Tuning a nanobody against arsenate reductase

The starting design is a 116-residue nanobody that rests its CDR2 and CDR3 loops against a largely helical patch of its target, an arsenate reductase of the glutaredoxin family. All structures and outcomes here are computed predictions, unverified by measurement.

Target sequence: MTVLAKHKRQLLFIYSCESSFSKEMLAYASAVDKKLQIINICKEKISDTIWLEIAGMLNVTLGELFSPKHSNAEDVGDVTSFDETDWLKLINSKPSLLQVPIVVNADKALRIKEKTDMMNVLDN

Starting nanobody: QLQLVESGGGLVQAGGSMRLSCAASGTITDYAMGWHRQAPGKQRELVAKIGLISTKYDDSVKGRFTISRDNTKNTVYLQMNSLKVEDTAVYYCAAQNFYNPSLTYWGQGTQVTVSS

Predicted starting complex, target first:
Amino acid sequence: MTVLAKHKRQLLFIYSCESSFSKEMLAYASAVDKKLQIINICKEKISDTIWLEIAGMLNVTLGELFSPKHSNAEDVGDVTSFDETDWLKLINSKPSLLQVPIVVNADKALRIKEKTDMMNVLDN
Amino acid sequence: QLQLVESGGGLVQAGGSMRLSCAASGTITDYAMGWHRQAPGKQRELVAKIGLISTKYDDSVKGRFTISRDNTKNTVYLQMNSLKVEDTAVYYCAAQNFYNPSLTYWGQGTQVTVSS
Repeated sequence: MTVLAKHKRQLLFIYSCESSFSKEMLAYASAVDKKLQIINICKEKISDTIWLEIAGMLNVTLGELFSPKHSNAEDVGDVTSFDETDWLKLINSKPSLLQVPIVVNADKALRIKEKTDMMNVLDN
Repeated sequence: QLQLVESGGGLVQAGGSMRLSCAASGTITDYAMGWHRQAPGKQRELVAKIGLISTKYDDSVKGRFTISRDNTKNTVYLQMNSLKVEDTAVYYCAAQNFYNPSLTYWGQGTQVTVSS
């Protein structure tokens, strides 16, 4: 399964069915006059190499894609020794722990923490 | 080891177009692919880079050059339009592994010469 943005103006919108905030942001993203490729991480798998690319675009480590309150809690165990392979396994097994939504186009990626972040992606 | 072979270079008049190709000896889906160039007496510089979902262009070529990849053919392309004399260089294909960015492979290069 490979998820690709095919045009500069196409937005890759990554959200979780388990996050009411990311579902709310999906509604705003759907109103944009841009083509969306919508990925529900509850149902769809993003390839390892695309996750590595997204983390690089965000200038973060794979571990930093997870919520701080989830990254070392009872759900994930001891993460202090995780390498890239361990993080990719966690993404694939428990994607709901990721901080979503994430919006990606050919130029950049942005984690959406509040409504105004959507405007930053649109103001290319 | 991934081997990269460039083709399509040659002589072209300013204002013209040229398409470079880079054929890889194996699967390129684990790699960010790119084109670099080196003019005489200058350092090698990034021209364009393409991941699975992203592209990046040097400012001097934006709007004129287009990078693309065909993962089923293990090939990367650089479409060069509105060529200028300053585009004259040896163009190198590069592949950088997503899992290990220090693992980078280079082609032997193809000469592009833009005459006025």

Numbering is sequential along each chain. In CDR2, the binder's Leu52 and Ile53 lie against mostly nonpolar surface, residues 52 to 54 hydrogen-bond to target Glu53, and Thr55 pairs its backbone with that of target Ala106. In CDR3, Phe98 and Tyr99 gather around target Thr49. Each mutant is built from and compared with the incumbent, the best design so far.

1. What is the likely effect of alanine in place of the binder's Ile53 and threonine in place of Phe98? Prediction: a large loss in binding. Ile53 nestles among target Leu4, Ile50, Ile54 and Met57, while Phe98 covers target Thr49 and Glu53. The mutant cannot be placed reliably on the target, perhaps because both substitutions remove nonpolar surface.

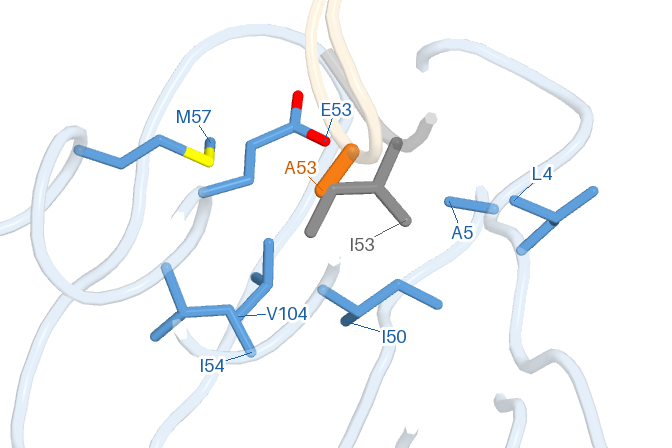
Alanine (orange) in place of Ile53 (gray), overlaid on the incumbent's pose near target Leu4, Ile50 and Met57 (blue). The close-ups each come from a single predicted structure, whose polar contacts are dashed; only those that persist from model to model count as bonds in the text.

2. Which way should affinity shift with valine in place of Phe98 and tryptophan in place of Tyr99? Prediction: sharply downward. Both original rings touch target Thr49, and Tyr99 also meets target Leu52. No dependable arrangement emerges for the mutant, which suggests that shape matters here as well as hydrophobicity.

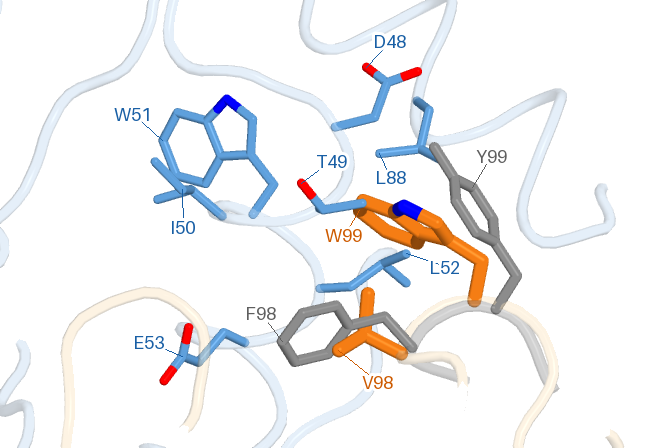
Valine and tryptophan in place of Phe98 and Tyr99, overlaid near target Thr49, Leu52 and Glu53.

3. Should you prioritize valine in place of Thr29 and lysine in place of the binder's Leu52? Prediction: no, binding falls steeply. Thr29 only grazes target Thr49, whereas the leucine leans on target Thr49 and Ile50. The new contacts are uncertain, but partly burying a charged lysine is a plausible cost.

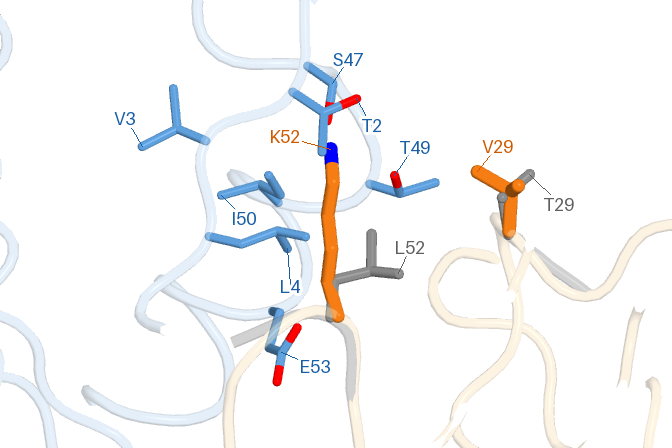
Valine and lysine in place of binder Thr29 and Leu52, overlaid near target Thr49 and Ile50.

4. Is a mutant with arginine in place of Ser54 and methionine in place of Thr55 expected to outperform the incumbent? Prediction: no, it underperforms badly. Ser54 hydrogen-bonds to target Glu53 through both backbone and side chain. The mutant's placement is unresolved; losing the branched threonine may loosen the backbone pairing with target Ala106.

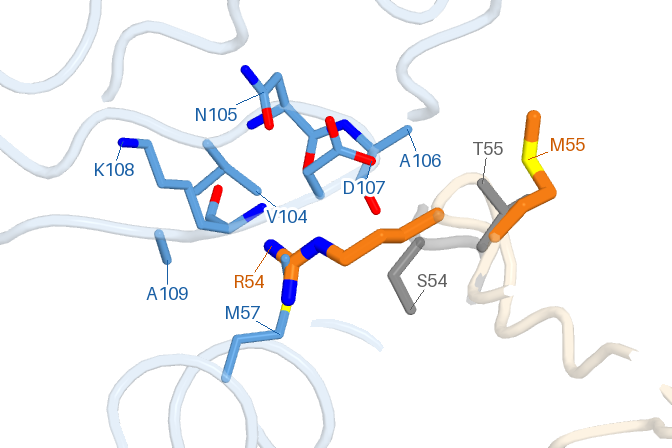
Arginine and methionine in place of Ser54 and Thr55, overlaid near target Met57, Ala106 and Asp107.

5. Are isoleucine in place of the binder's Leu52 and arginine in place of Thr55 likely to make it less effective? Prediction: yes, less effective. The leucine's contacts with target Thr49 and Ile50, and the threonine's bond to target Ala106, can no longer be traced confidently. Arginine is the bigger chemical change, though either substitution could be responsible.

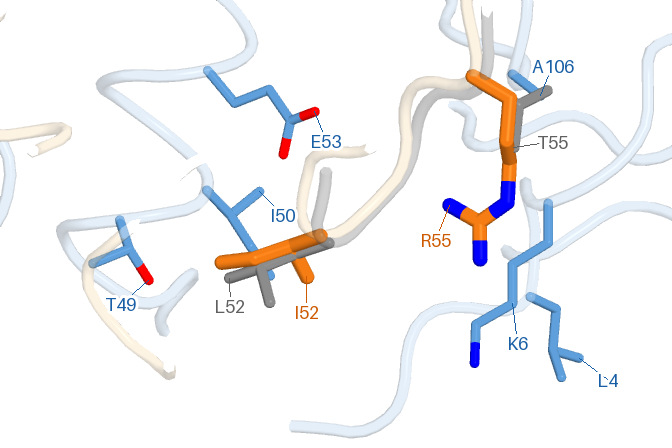
Isoleucine and arginine in place of binder Leu52 and Thr55, with target Thr49, Ile50 and Ala106.

6. What is the likely effect of valine in place of Ile53 and asparagine in place of Tyr99? Prediction: a loss in binding. Valine trims a carbon from the side chain facing target Leu4 and Ile54, and asparagine removes the ring beside target Leu52. Poorer packing is a reasonable guess, though the mutant's geometry is unclear.

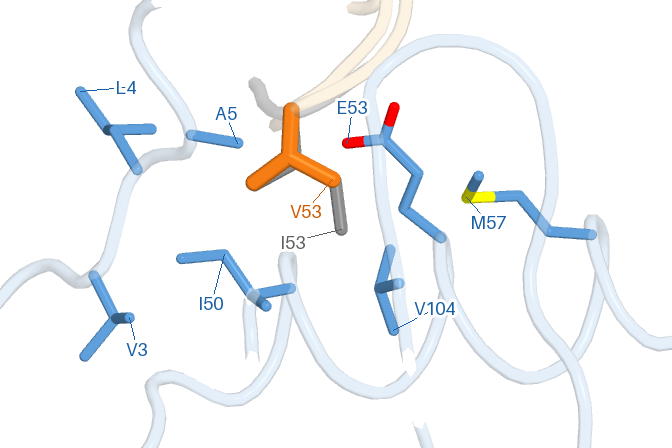
Valine in place of Ile53, overlaid near target Leu4, Ile50 and Met57.

7. In which direction should affinity move with leucine in place of Thr29 and asparagine in place of Ile53? Prediction: far downward. No trustworthy complex results. Since Thr29 is peripheral, the likelier cause is a polar amide where isoleucine meets the target's nonpolar Leu4, Ile50 and Met57.

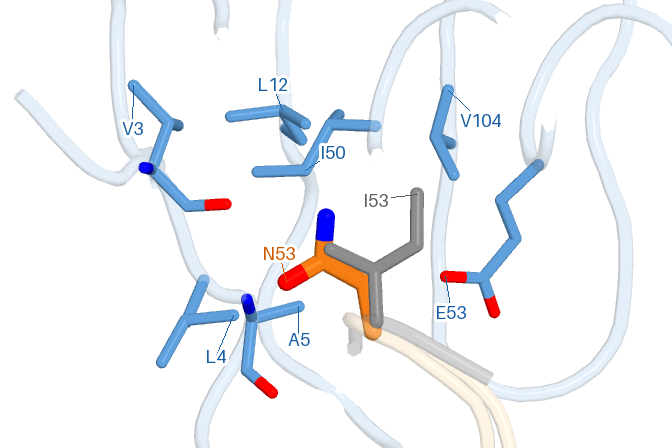
Asparagine in place of Ile53, overlaid near target Leu4, Ile50 and Val104.

8. Does glutamine in place of Asp30, with asparagine in place of the binder's Leu52, deserve priority? Prediction: no, binding drops greatly. Asp30 merely brushes target Thr49, while the leucine sits against target Ile50. Asparagine is similar in size but polar, and may suit that neighbor poorly; the new contacts remain undetermined.

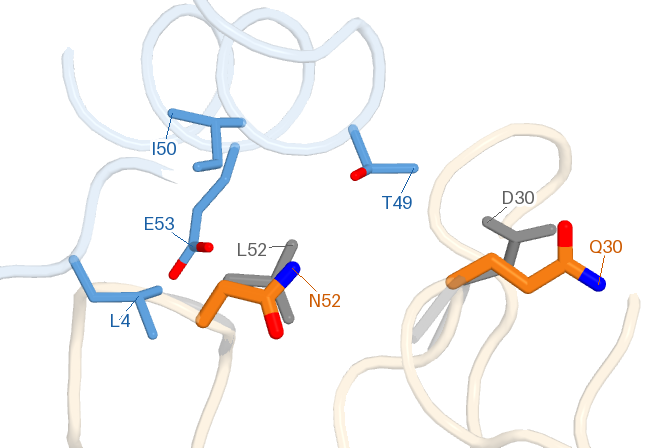
Glutamine and asparagine in place of binder Asp30 and Leu52, overlaid near target Thr49 and Ile50.

9. Should leucine in place of Gly51, with arginine in place of Tyr99, beat the incumbent? Prediction: no, it falls far short. Gly51 lightly touches target Glu53, and Tyr99 rests on target Thr49 and Leu52. The mutant finds no convincing fit, possibly because leucine crowds CDR2 or arginine cannot stand in for the ring.

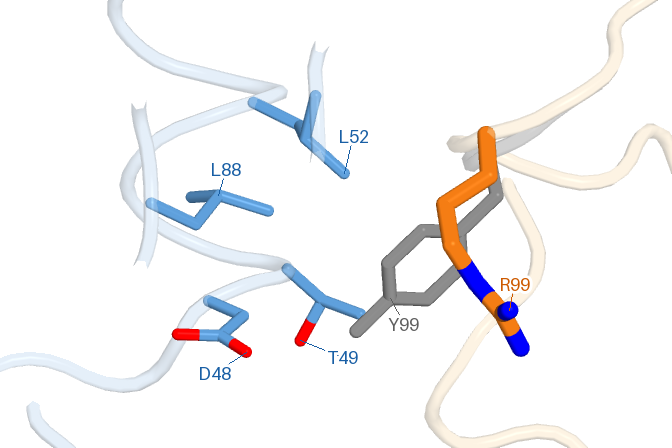
Arginine in place of Tyr99, overlaid near target Asp48, Thr49 and Leu52.

10. Are aspartates in place of the binder's Leu52 and Ser54 expected to make it less effective? Prediction: yes, much less effective. Both original residues hydrogen-bond to target Glu53. The mutant's position is uncertain, but negative charges so close to that glutamate probably repel it.

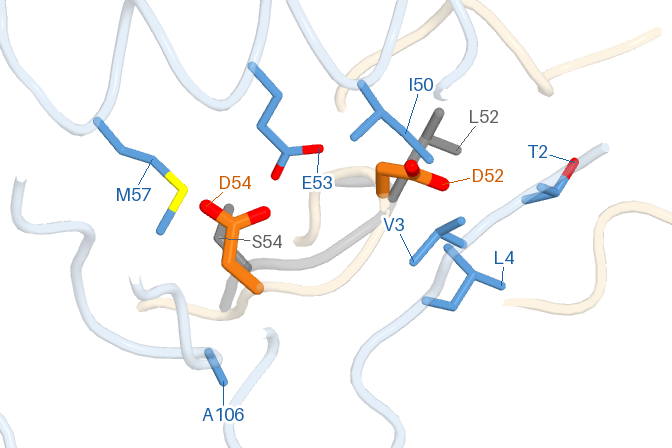
Aspartates in place of binder Leu52 and Ser54, overlaid near target Ile50, Glu53 and Met57.

11. What is the likely effect of isoleucine in place of the binder's Leu52 and serine in place of Asn97? Prediction: a gain in binding, so this mutant becomes the incumbent. Isoleucine keeps the contacts with target Thr49 and Ile50 and the backbone bond to target Glu53. Position 97 has no lasting contact before or after, so these contacts do not explain the gain. Isoleucine is evidently tolerated, which casts suspicion on the arginine in mutant 5.

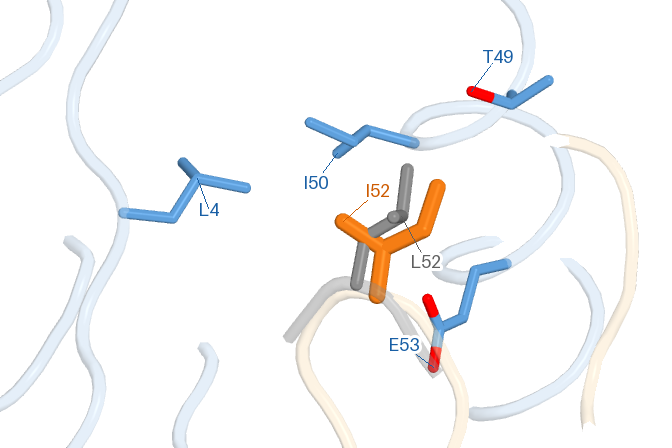
Isoleucine in place of binder Leu52, with target Thr49, Ile50 and Glu53.

12. Which way should affinity go with leucine in place of Ile53 and threonine in place of Ser54? Prediction: steeply downward. Ile53 now fits among target Leu4, Ile54, Met57 and Val104, and Ser54 still bonds to target Glu53. Both substitutions are conservative, yet the complex becomes ill defined, hinting that this stretch is sensitive to where side chains branch.

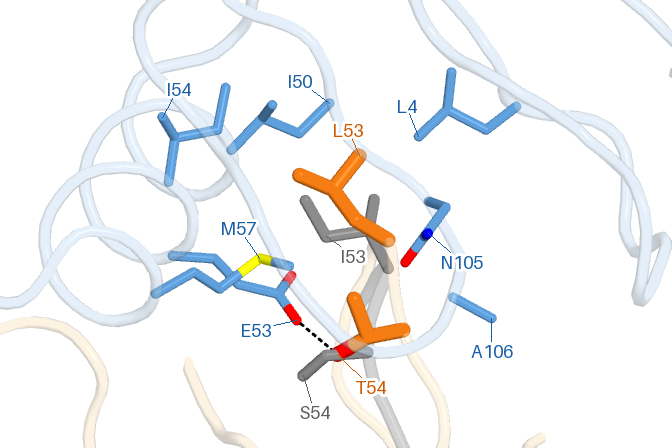
Leucine and threonine in place of Ile53 and Ser54, with target Leu4, Glu53 and Met57.

13. Should you prioritize methionine in place of Thr55 and arginine in place of Phe98? Prediction: no, binding falls sharply. Phe98 spans target Thr49, Leu52 and Glu53. Arginine could in principle pair with the glutamate, but no reliable structure supports that. Methionine, at the backbone link to target Ala106, also appears in mutant 4 and may share the blame.

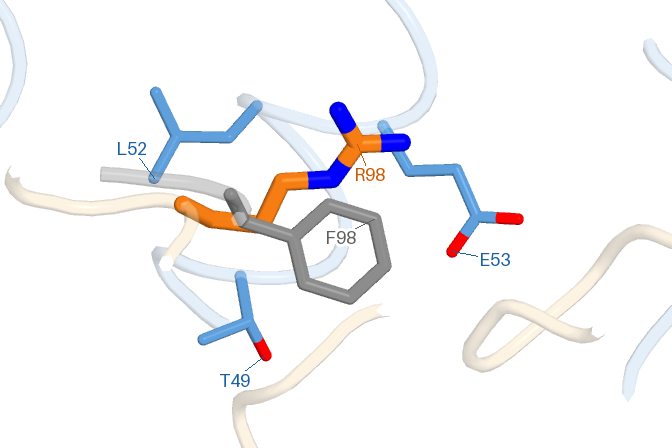
Arginine in place of Phe98, with target Thr49, Leu52 and Glu53.

14. Is a mutant with leucine in place of Ser54 and isoleucine in place of Thr55 likely to outperform the incumbent? Prediction: yes, and both substitutions are carried forward. Leu54 gives up serine's hydrogen bonds to target Glu53, stays against target Met57 and reaches target Asp107. Ile55, branched like threonine, preserves the backbone bond to target Ala106. The added nonpolar bulk may outweigh the lost bonds, even though binder Ile53 also stops packing against target Glu53 and Met57.

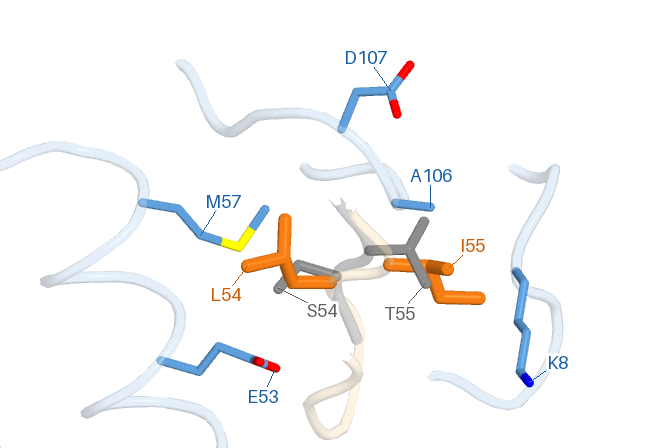
Leucine and isoleucine in place of Ser54 and Thr55, with target Met57, Ala106 and Asp107.

15. Are leucine in place of Ile52 and phenylalanine in place of Tyr99 expected to make the binder less effective? Prediction: yes, far less effective. Tyr99 touches target Asp48, Thr49 and Leu52, but the mutant's contacts cannot be established. Because leucine makes the same contacts as Ile52 in the starting design, the missing tyrosine hydroxyl is the stronger suspect.

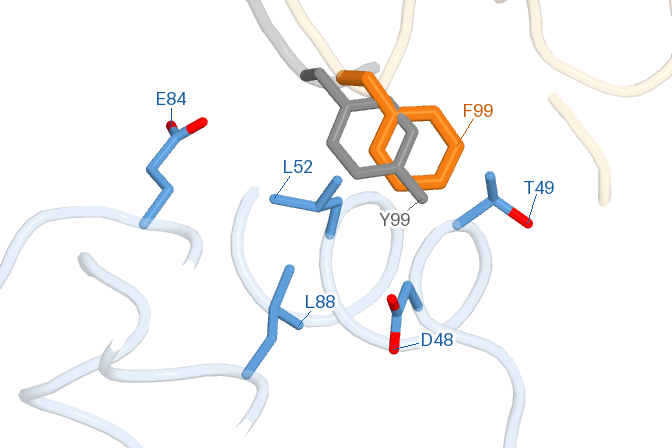
Phenylalanine in place of Tyr99, with target Asp48, Thr49 and Leu52.

16. What is the likely effect of serine in place of Leu54 and arginine in place of Tyr99? Prediction: a loss in binding. Serine restores its bonds to target Glu53, and binder Ile53 regains its packing against target Glu53 and Met57. However, position 54 leaves target Asp107, and Arg99 retains only target Leu52, losing Asp48 and Thr49. Those losses seem to count for more.

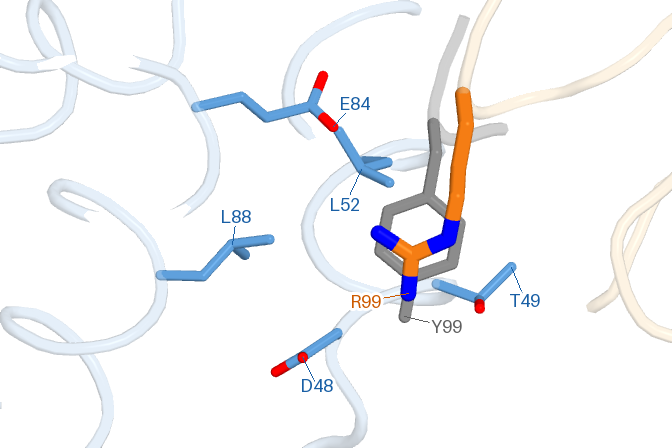
Arginine in place of Tyr99, with target Asp48, Thr49 and Leu52.

17. In which direction should affinity shift with leucine in place of Ala32 and tyrosine in place of Phe98? Prediction: upward, making this the incumbent. Tyr98 keeps the ring's contacts and adds a hydrogen bond to target Glu53, which Leu32 now skims. Binder Leu54 gains a backbone bond to that glutamate, and Lys56 forms a salt bridge with target Asp107. This richer polar network plausibly helps, though neither substitution can be credited alone.

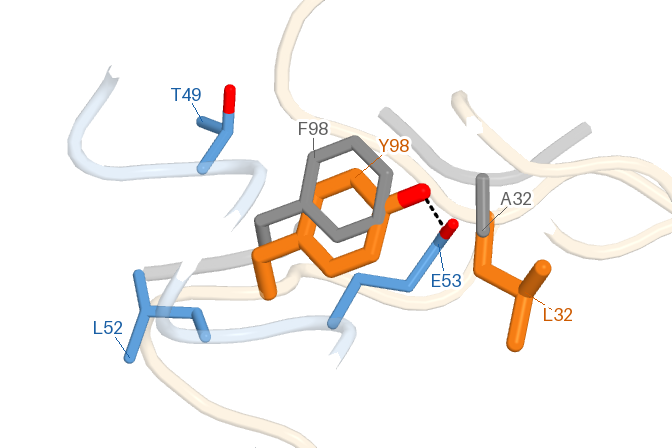
Leucine and tyrosine in place of Ala32 and Phe98, with target Thr49, Leu52 and Glu53.

18. Do tyrosines in place of Ile53 and Ile55 deserve priority? Prediction: no, binding falls. Tyr53 keeps target Val104, trades target Leu4 for Leu12 and Ile50, and hydrogen-bonds to target Gln37. Tyr55 adds packing against target Ala106, and both backbone bonds survive. The contacts do not readily explain the drop; accommodating the rings may cause strain.

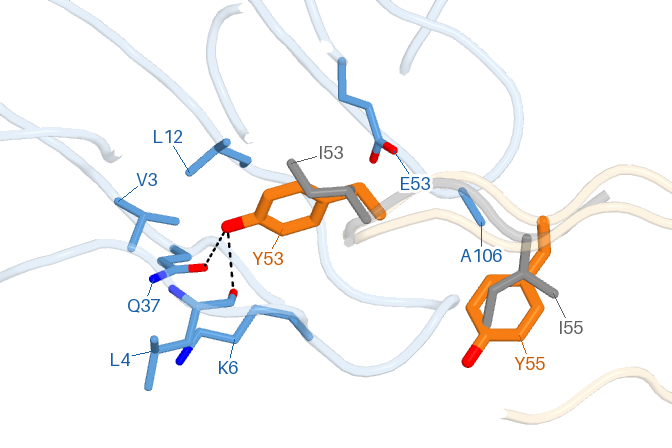
Tyrosines in place of Ile53 and Ile55, with target Leu4, Leu12, Gln37 and Ala106.

19. Should serine in place of Leu54, with phenylalanine in place of Tyr99, outperform the incumbent? Prediction: no, it underperforms by a wide margin. Serine adds a side-chain bond to target Glu53 but loses target Asp107, while Phe99 stays on target Leu52 and exchanges Thr49 for Asp48. New hydrogen bonds from binder Asp30 to target Thr49, and from binder Lys56 to the backbone of target Asp107, apparently cannot compensate.

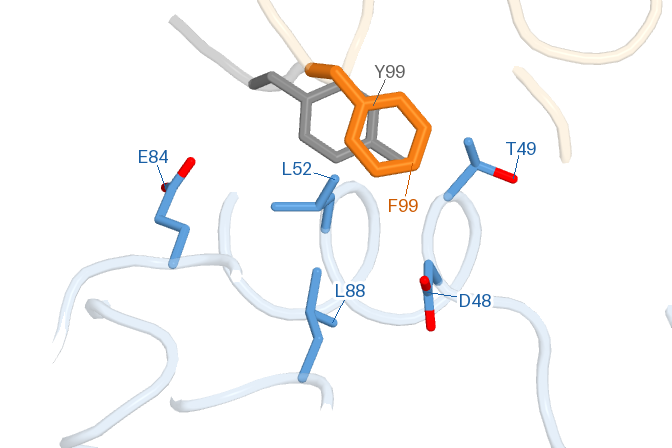
Phenylalanine in place of Tyr99, with target Asp48, Thr49 and Leu52.

The best design overall is mutant 17, carrying Leu32, Ile52, Leu54, Ile55, Ser97 and Tyr98. It is predicted to bind far better than the start, with moderate confidence in its modelled interface.

Final nanobody: QLQLVESGGGLVQAGGSMRLSCAASGTITDYLMGWHRQAPGKQRELVAKIGIILIKYDDSVKGRFTISRDNTKNTVYLQMNSLKVEDTAVYYCAAQSYYNPSLTYWGQGTQVTVSS

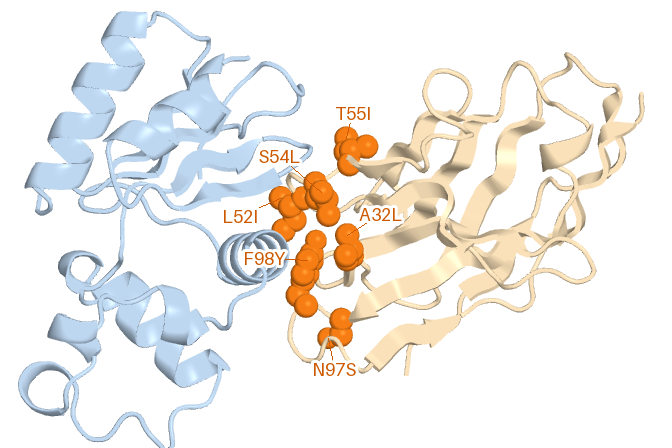
The final complex, with the target pale blue, the binder pale orange and side chains that differ from the start as orange spheres.

The predictions favor a binder that surrounds target Glu53 with hydrogen bonds, from the backbone of residues 52 to 54 and from Tyr98, and sets nonpolar side chains alongside them. In CDR2, that means isoleucine at 52 against target Thr49 and Ile50, isoleucine at 53 against target Leu4 and Val104, and leucine at 54 against target Met57 and Asp107. A compact, branched residue at 55 suits the backbone pairing with target Ala106, and Lys56 complements the charge of target Asp107. In CDR3, tyrosines at 98 and 99 cover target Thr49 and Leu52.

The predictions disfavor polar or charged residues at binder position 52, reshaping Ile53, charge at 54, long or aromatic side chains at 55, losing the ring at 98 and replacing Tyr99, even with phenylalanine. Every mutant carries two substitutions, so these preferences for single positions remain inferences.